Minibinder substitutions against a DUF2147 domain protein

Target, a DUF2147 domain-containing protein from Bacteroidota: MKTAKILFLILLVMASKMQAQVNEKSIVGVWESDKKDVRMEFFKDGANYSAKLLWGNLVVEKDGITSKKDSKNPDVRLRSRNILGITSLTGLEWNGKEYTNGKIYDPPSGDTYTCKAWIEDGKLNLRGYLGISLLGKTVTWHRYK

Starting binder, 73 residues: ERLYDFGPDKEKVDKFLKLMEEEKEKVEKVDYDVPEEKRQGIYKDDKVDIFYAGGAIFVKIGGNTYRYDVSNQ

A model of the two together, with the target as the first chain:
Amino acid sequence: MKTAKILFLILLVMASKMQAQVNEKSIVGVWESDKKDVRMEFFKDGANYSAKLLWGNLVVEKDGITSKKDSKNPDVRLRSRNILGITSLTGLEWNGKEYTNGKIYDPPSGDTYTCKAWIEDGKLNLRGYLGISLLGKTVTWHRYK
Amino acid sequence: ERLYDFGPDKEKVDKFLKLMEEEKEKVEKVDYDVPEEKRQGIYKDDKVDIFYAGGAIFVKIGGNTYRYDVSNQ
């Protein structure tokens, strides 16, 4: 009786740790920044991973719904497009541990950053930078229901 | 204005400036000015202006402009 209860508890702990395991598909799905100011949907895009910009407080009008135009884009042909729904993040390469060498476009500034990402304790860590990663900062995200 | 808060903060800028002093072989004082339309701003305050252009980091400080080579980073 005590042996069976101990074995059952061990199995429950092992099952919960399996849920925390990270693999290359762990980034797939919808994430919201911890400040709740951006939502993105990550997906596999050929050999790499990309993300669509689903919503952001700086890319919608005051109604919180209507998309702003991509007016700061360096490519004049893209300036009339809606920002919501664009694939703003591309090229994340899984290396067995984390995602590297991505590019993320920031519509309010018109700038593109190099980025890397990793998942730790169920949180997505996305770090963007220009030049070297020391001059960047990590933004944390939770899965969005 | 940015949708993503990628930084840097002042502490990281201070670490970078110290790194530049320690890696003098990667630092070149330049006498030209990068056209504003080719700059991607990294950090700016009353004392320092750091931006990215043409595959390099530029630091404007103390009336001088320095180019930091990042090709091997």

The site comprised a strand surface of the target, including V38, M40, I104, D106, Y113 and V139, and neighbouring loops, notably the largely hydrophobic stretch from L130 to L135. The binder's N-terminal loop lay along the strands, while its first helix and its sheet met that stretch. All structures and changes in binding described here were predicted, not measured. Each round was compared with the parent sequence, meaning the best design up to that point. Below, target residues are labelled as such, and all others belong to the binder.

1. D5E+Y68V. D5, in the N-terminal loop, had formed a salt bridge with target K137, while Y68, in strand 5, had no steady contact. The pair was predicted to be beneficial and became the parent sequence. E5 paired with target K35 instead, despite lying near the like charge of target D37, and V68 stayed out of the interface. R2 also gained a hydrogen bond to target S109. Glutamate's longer reach may have helped, but neither substitution was tested alone.

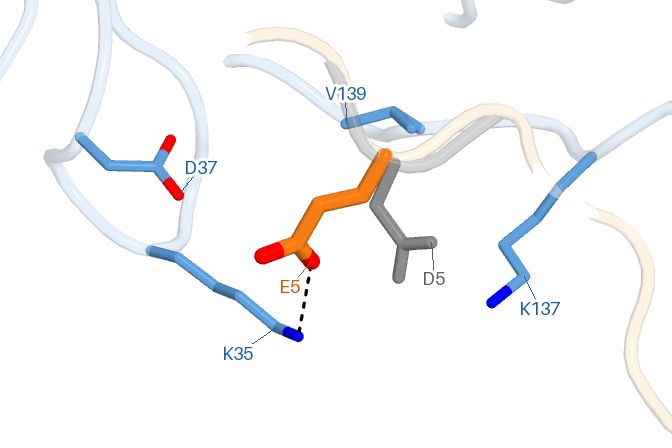
D5E near target K35, D37, K137 and V139, with the old side chain in gray, the new one in orange and target residues in blue. In every panel, a dashed line is a polar contact in that particular model; the description keeps to bonds found in a majority of the models.

2. I42T+V70D+Q73M. I42, in strand 2, had rested against target L130 and L135. Near the C-terminus, V70 had touched target G131 and I132, and Q73 target I132. The variant scored far below the parent sequence. T42 lost target L130, D70 lost target G131, and M73 only grazed target I132. Placing polar and charged groups against this hydrophobic loop was a likely cost.

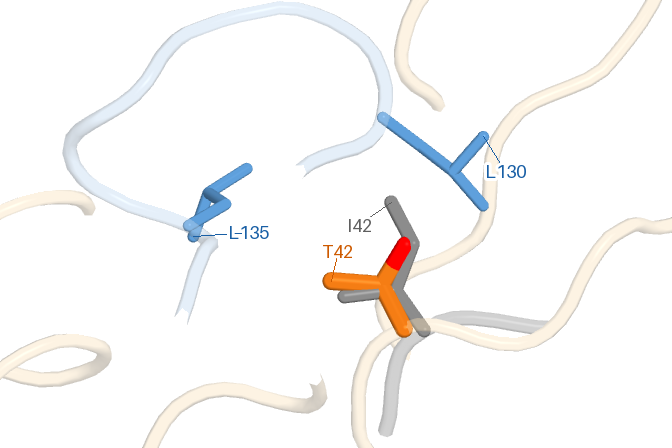
I42T beside target L130 and L135.

3. Y4W+E5F. Y4 had lain against target I104 and D106, hydrogen bonding to target S88, Y105 and D106, and E5 had paired with target K35. These substitutions were predicted to be strongly deleterious. W4 touched target V38 and I104 but made none of those hydrogen bonds. F5 traded the salt bridge for contact with target I104 and V139, while F6 lost target I104 and L126. The two bulky rings may have crowded the loop out of position.

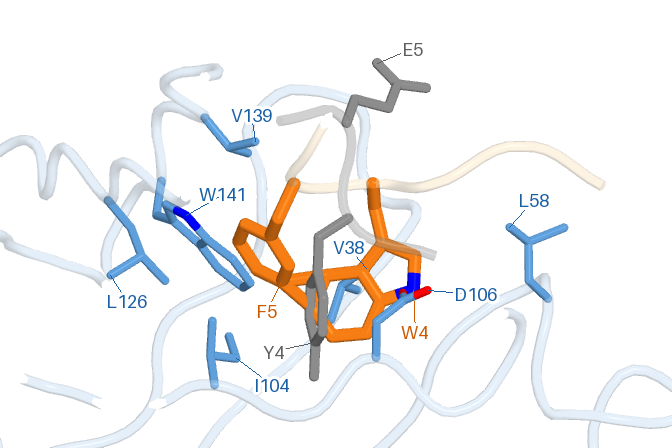
Y4W+E5F among target V38, I104, D106, V139 and W141.

4. F6L+V70I+Q73M. F6 had nestled among target I104, Y113, L126, R127, G128 and V139, with a backbone hydrogen bond to target K137. V70 had touched target G131 and I132, and Q73 target I132. The result fell far below the parent sequence. L6 kept only target Y113 and G128, whereas I70 and M73 each still reached the target loop. Leucine probably could not fill the space occupied by the flat phenyl ring.

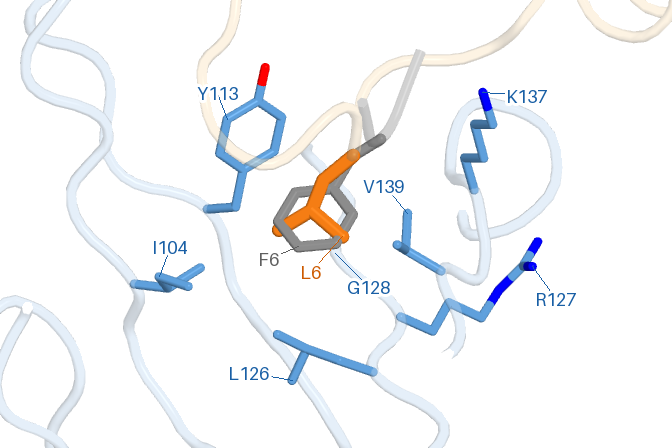
F6L with target I104, Y113, L126, R127, G128, K137 and V139.

5. L3E+F6L+Y52W. L3 had contacted target V38, L53, G56 and P108, with a backbone hydrogen bond to target D106. F6 had filled its pocket, and Y52, in strand 3, had covered target L130 and G131. The combination was predicted to be highly deleterious. E3 had no stable contact and L6 merely brushed target G136 and K137, though W52 kept the tyrosine's partners. A charge in a hydrophobic patch, together with the missing ring, apparently dislodged the N-terminal loop.

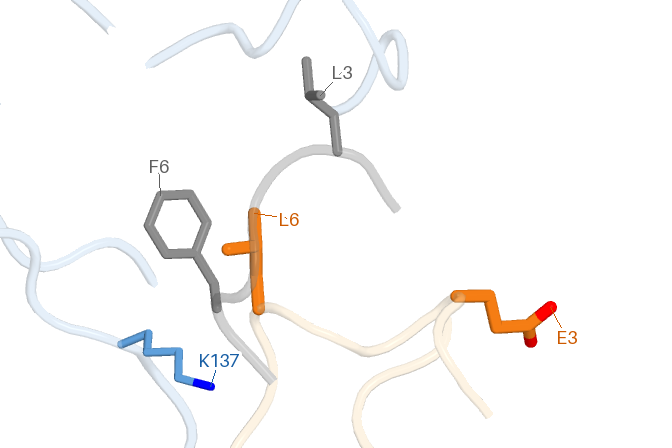
F6L and L3E near target K137, with the old binder overlaid on the new pose.

6. E1D+F6Y+K15R. E1 had touched target L58, F6 had occupied the pocket by target I104 and Y113, and K15, in helix 1, had leaned on target L134. This design scored well beneath the parent sequence, by a large margin. R15 kept its contact and D1 made only glancing ones, while Y6 left the pocket and scarcely reached target K137. The pocket may have had no room or hydrogen-bonding partner for the added hydroxyl.

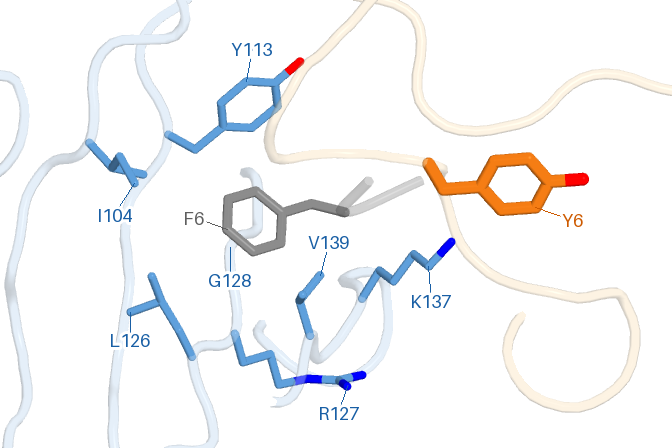
F6Y with target I104, Y113, L126, R127, G128, K137 and V139.

7. Y4N+L19M+I42L. Y4 had lain on target I104 and D106, L19 in helix 1 had grazed target L134, and I42 had bridged target L130 and L135. A strongly deleterious effect was predicted. N4 retained only contact with target D106, M19 reached target I132, and L42 lost target L135. The salt bridges of R2 and E5 also disappeared. Asparagine was probably too small and polar to replace the ring, although the altered shape at position 42 may have contributed.

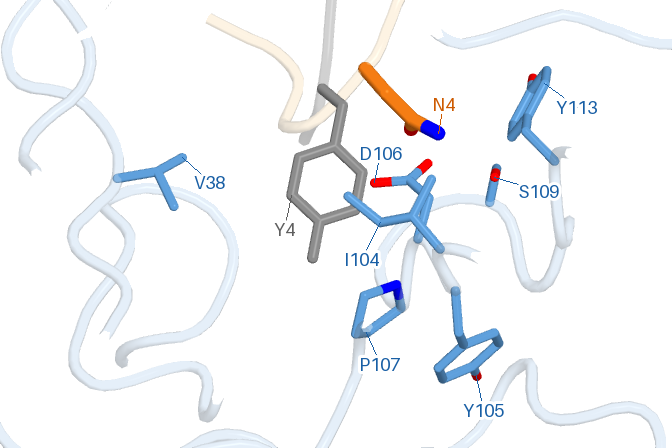
Y4N near target V38, I104, Y105 and D106.

8. F6V+G7K+Y52M. F6 had sat in its pocket, the backbone of G7 had hydrogen bonded to target K137, and Y52 had covered target L130 and G131. The variant came in far below the parent sequence. V6 reached only target Y113 and G128, K7 lost the hydrogen bond, and M52 preserved both contacts. An underfilled pocket was again a plausible cause, perhaps compounded by placing a lysine near target K137.

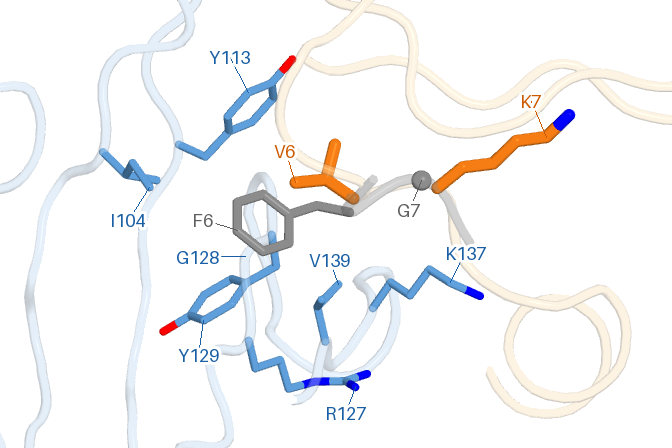
F6V+G7K with target I104, Y113, G128, K137 and V139.

9. R2Y+L19M. R2 had packed against and hydrogen bonded to target S109 and Y113, and had formed a salt bridge with target D111. L19 had only skimmed target L134. The pair was predicted to be neutral, and the parent sequence was retained. Y2 kept the packing without the polar bonds, and M19 skimmed target I132. This suggested that arginine's polar bonds were dispensable, at least when a ring covered the same surface.

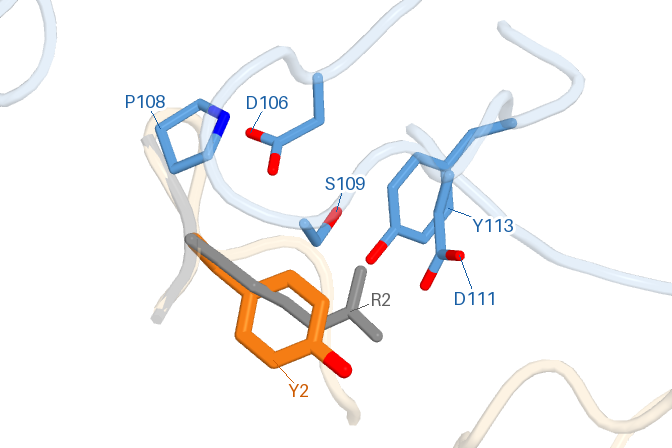
R2Y beside target D106, P108, S109, D111 and Y113.

10. Y4F+K15E+Y43W. Y4 had contacted target I104 and D106, with hydrogen bonds to target S88, Y105 and D106. K15 had touched target L134, and Y43, in strand 2, had no steady contact. The design scored above the parent sequence and replaced it. F4 kept the backbone bond to target D106 and added packing against target V38, M40 and W141. E15 still touched target L134, and W43 stayed clear of the target. Removing the hydroxyl plausibly let the ring settle into hydrophobic surroundings, though Y4F was not isolated.

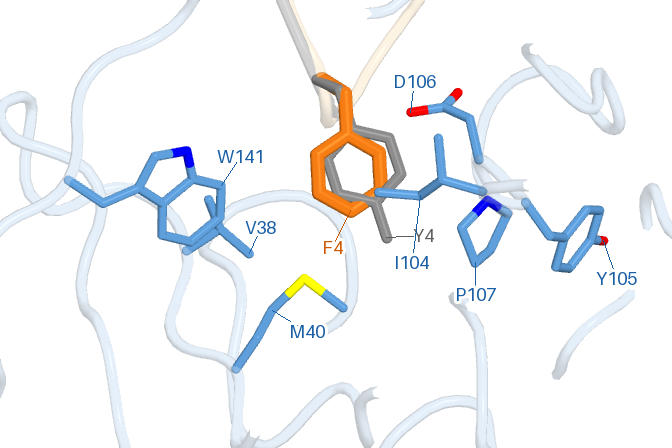
Y4F among target V38, M40, I104, D106 and W141.

11. F6Y+F16W+I57W. F6 had held its pocket, F16 in helix 1 had packed against target L134 and L135, and I57 in strand 4 against target G131 and I132. The set was predicted to be severely deleterious. The complex could not be modelled with confidence, so no new contacts could be assigned. Enlarging all three side chains may have prevented a close fit.

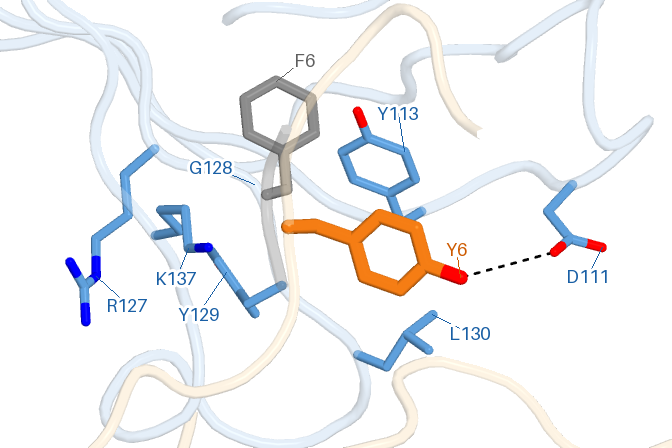
F6Y near target Y113, R127, G128 and K137.

12. R2L+E15P+G41K. R2 had hydrogen bonded to target Y113, E15 had touched target L134, and G41, in strand 2, had grazed target D111 and L130. The variant scored below the parent sequence. L2 packed against target D106 and Y113, while P15 and K41 made only marginal contacts. The backbone bonds from E1 to target S109 and from G7 to target K137 were lost. Proline may have distorted helix 1, but the cost could not be pinned on one substitution.

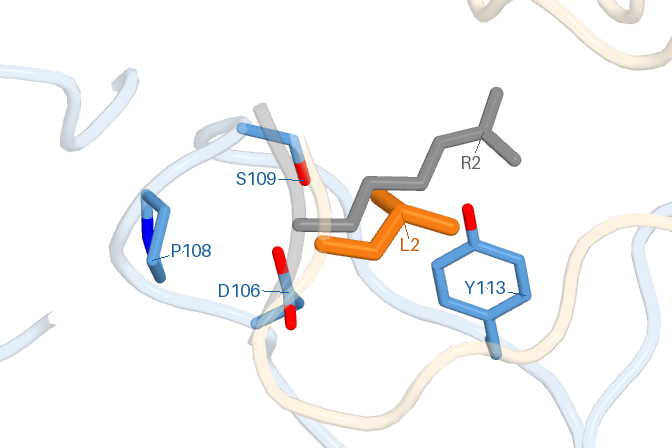
R2L beside target D106, P108, S109 and Y113.

13. E1Q+G7T+V68Y. E1 had touched target L58 and made a backbone hydrogen bond to target S109. G7 had bonded to target K137, and V68 had no steady contact. Together the substitutions were predicted to be beneficial, and all three were carried forward, restoring the original Y68. Each new residue barely met the target. L3 gained target V59, F4 gained target Y105 and R2 regained its bond to target S109, but E5 lost its salt bridge and F6 lost target L126 and R127. These mixed changes did not clearly explain the gain.

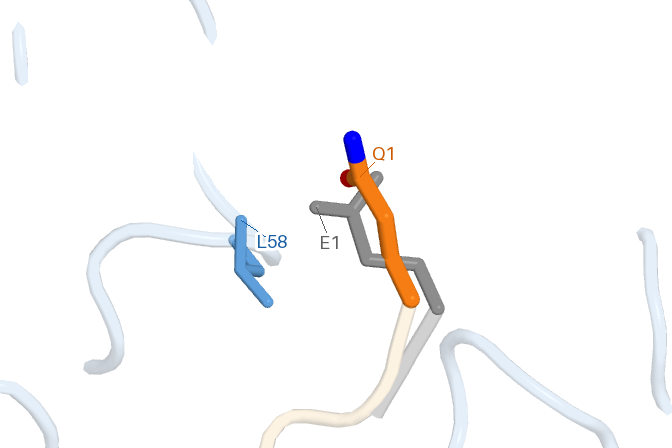
E1Q next to target L58.

14. L3I+I50K. L3 had contacted target V38, L53, G56, V59 and P108, while I50, in strand 3, had brushed target L135. The pair scored far below the parent sequence. I3 kept its backbone bond to target D106 and gained target L58, but lost target V38 and G56. K50 had no stable contact, and I42 and I57 lost contacts with the target's hydrophobic loop. Either isoleucine's different branching or a charge beside the binder's hydrophobic face could have been responsible.

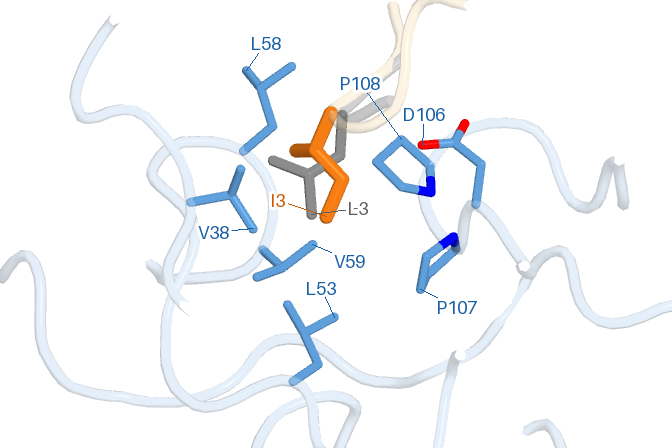
L3I among target V38, L53, L58, V59 and P108.

15. P8I+L19D+I57Q. P8, in the N-terminal loop, had rested on target L135 and G136. L19 had grazed target I132 and L134, and I57 had packed against target G131, I132 and L135. The prediction was strongly deleterious, and no reliable binding pose emerged. Polar replacements at positions 19 and 57 probably suited the hydrophobic loop poorly, and losing proline may have loosened the binder's backbone.

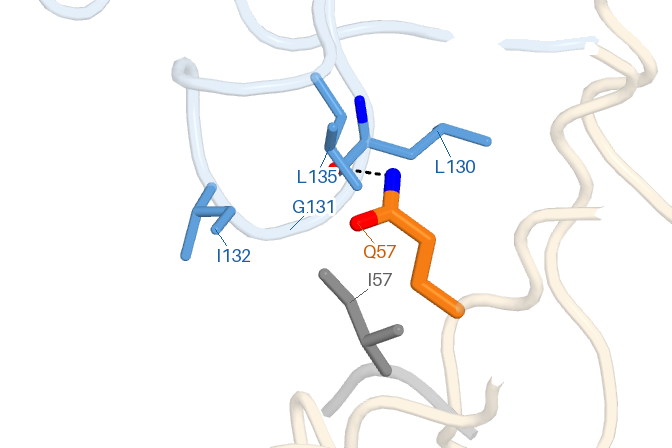
I57Q near target L130, G131, I132 and L135.

16. F16L+Q40H. F16 had spanned target I132, L134 and L135. Q40, in strand 2, had touched target L130 and hydrogen bonded to the backbone of target T112. This variant scored below the parent sequence. L16 reached only target L135, H40 exchanged its contacts for a hydrogen bond to target D111, and I57 lost target G131 and I132. Thinner coverage of the hydrophobic loop was the likely reason.

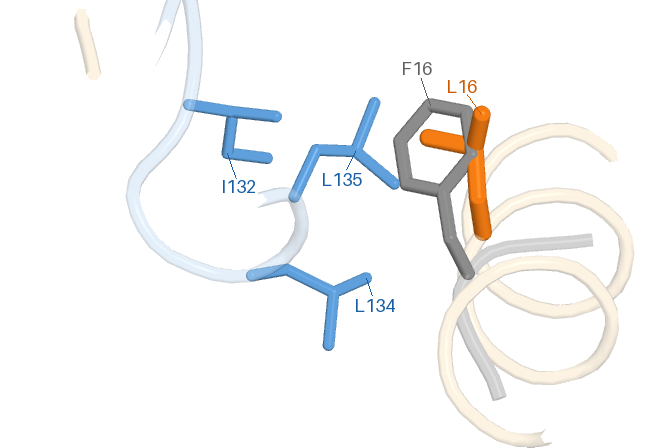
F16L with target I132, L134 and L135.

17. P8A+E15K+F16W. P8 had contacted target L135 and G136, E15 target L134, and F16 target I132, L134 and L135. The substitutions were predicted to be highly deleterious. K15 and W16 kept the same partners, but A8 lost target G136 and D9 lost a salt bridge with target K137. These modest differences did not account for so large a drop, though a more flexible loop or an oversized ring might have.

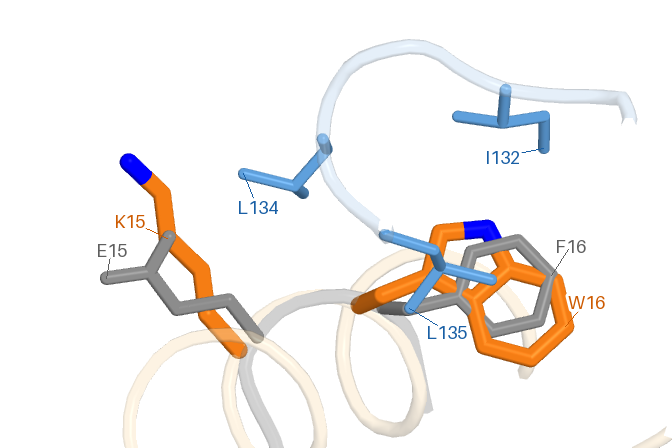
F16W and E15K with target I132, L134 and L135.

The best design came from round 13 and carried E1Q+Y4F+D5E+G7T+K15E+Y43W. It scored far above the starting binder, with a confidently predicted interface.

Final binder: QRLFEFTPDKEKVDEFLKLMEEEKEKVEKVDYDVPEEKRQGIWKDDKVDIFYAGGAIFVKIGGNTYRYDVSNQ

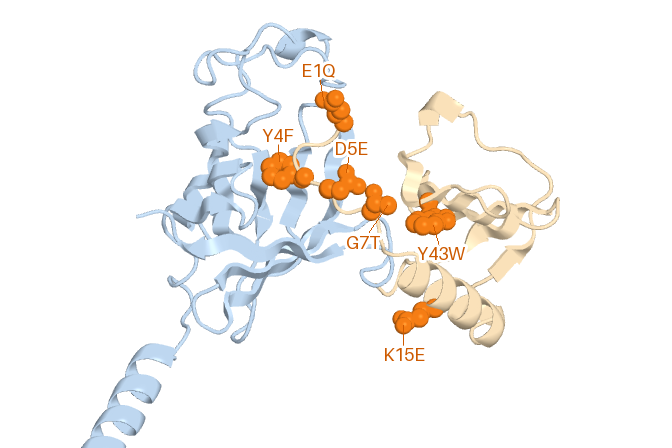
The final complex, with the target in pale blue, the binder in pale orange and side chains that differ from the start as orange spheres.

The predictions favored an N-terminal loop anchored by L3, F4 and F6, with backbone hydrogen bonds to target D106 and K137. Leucine suited position 3, against target V38, L53 and P108. Phenylalanine suited position 4, by target M40, I104 and W141, and position 6, by target Y113, G128 and V139. Every design with a smaller residue or tyrosine at position 6 scored far lower, as did those with tryptophan or asparagine at position 4. Position 2 accepted arginine or tyrosine.

The predictions also favored close hydrophobic coverage of target L130 to L135 by P8, F16, I42 and I57, supported by Q40 and Y52. Since substitutions always came in groups, individual preferences remained inferences. The pattern nevertheless argued against polar or charged residues in these hydrophobic patches, proline within helix 1, and either shrinking or enlarging the rings at positions 6 and 16.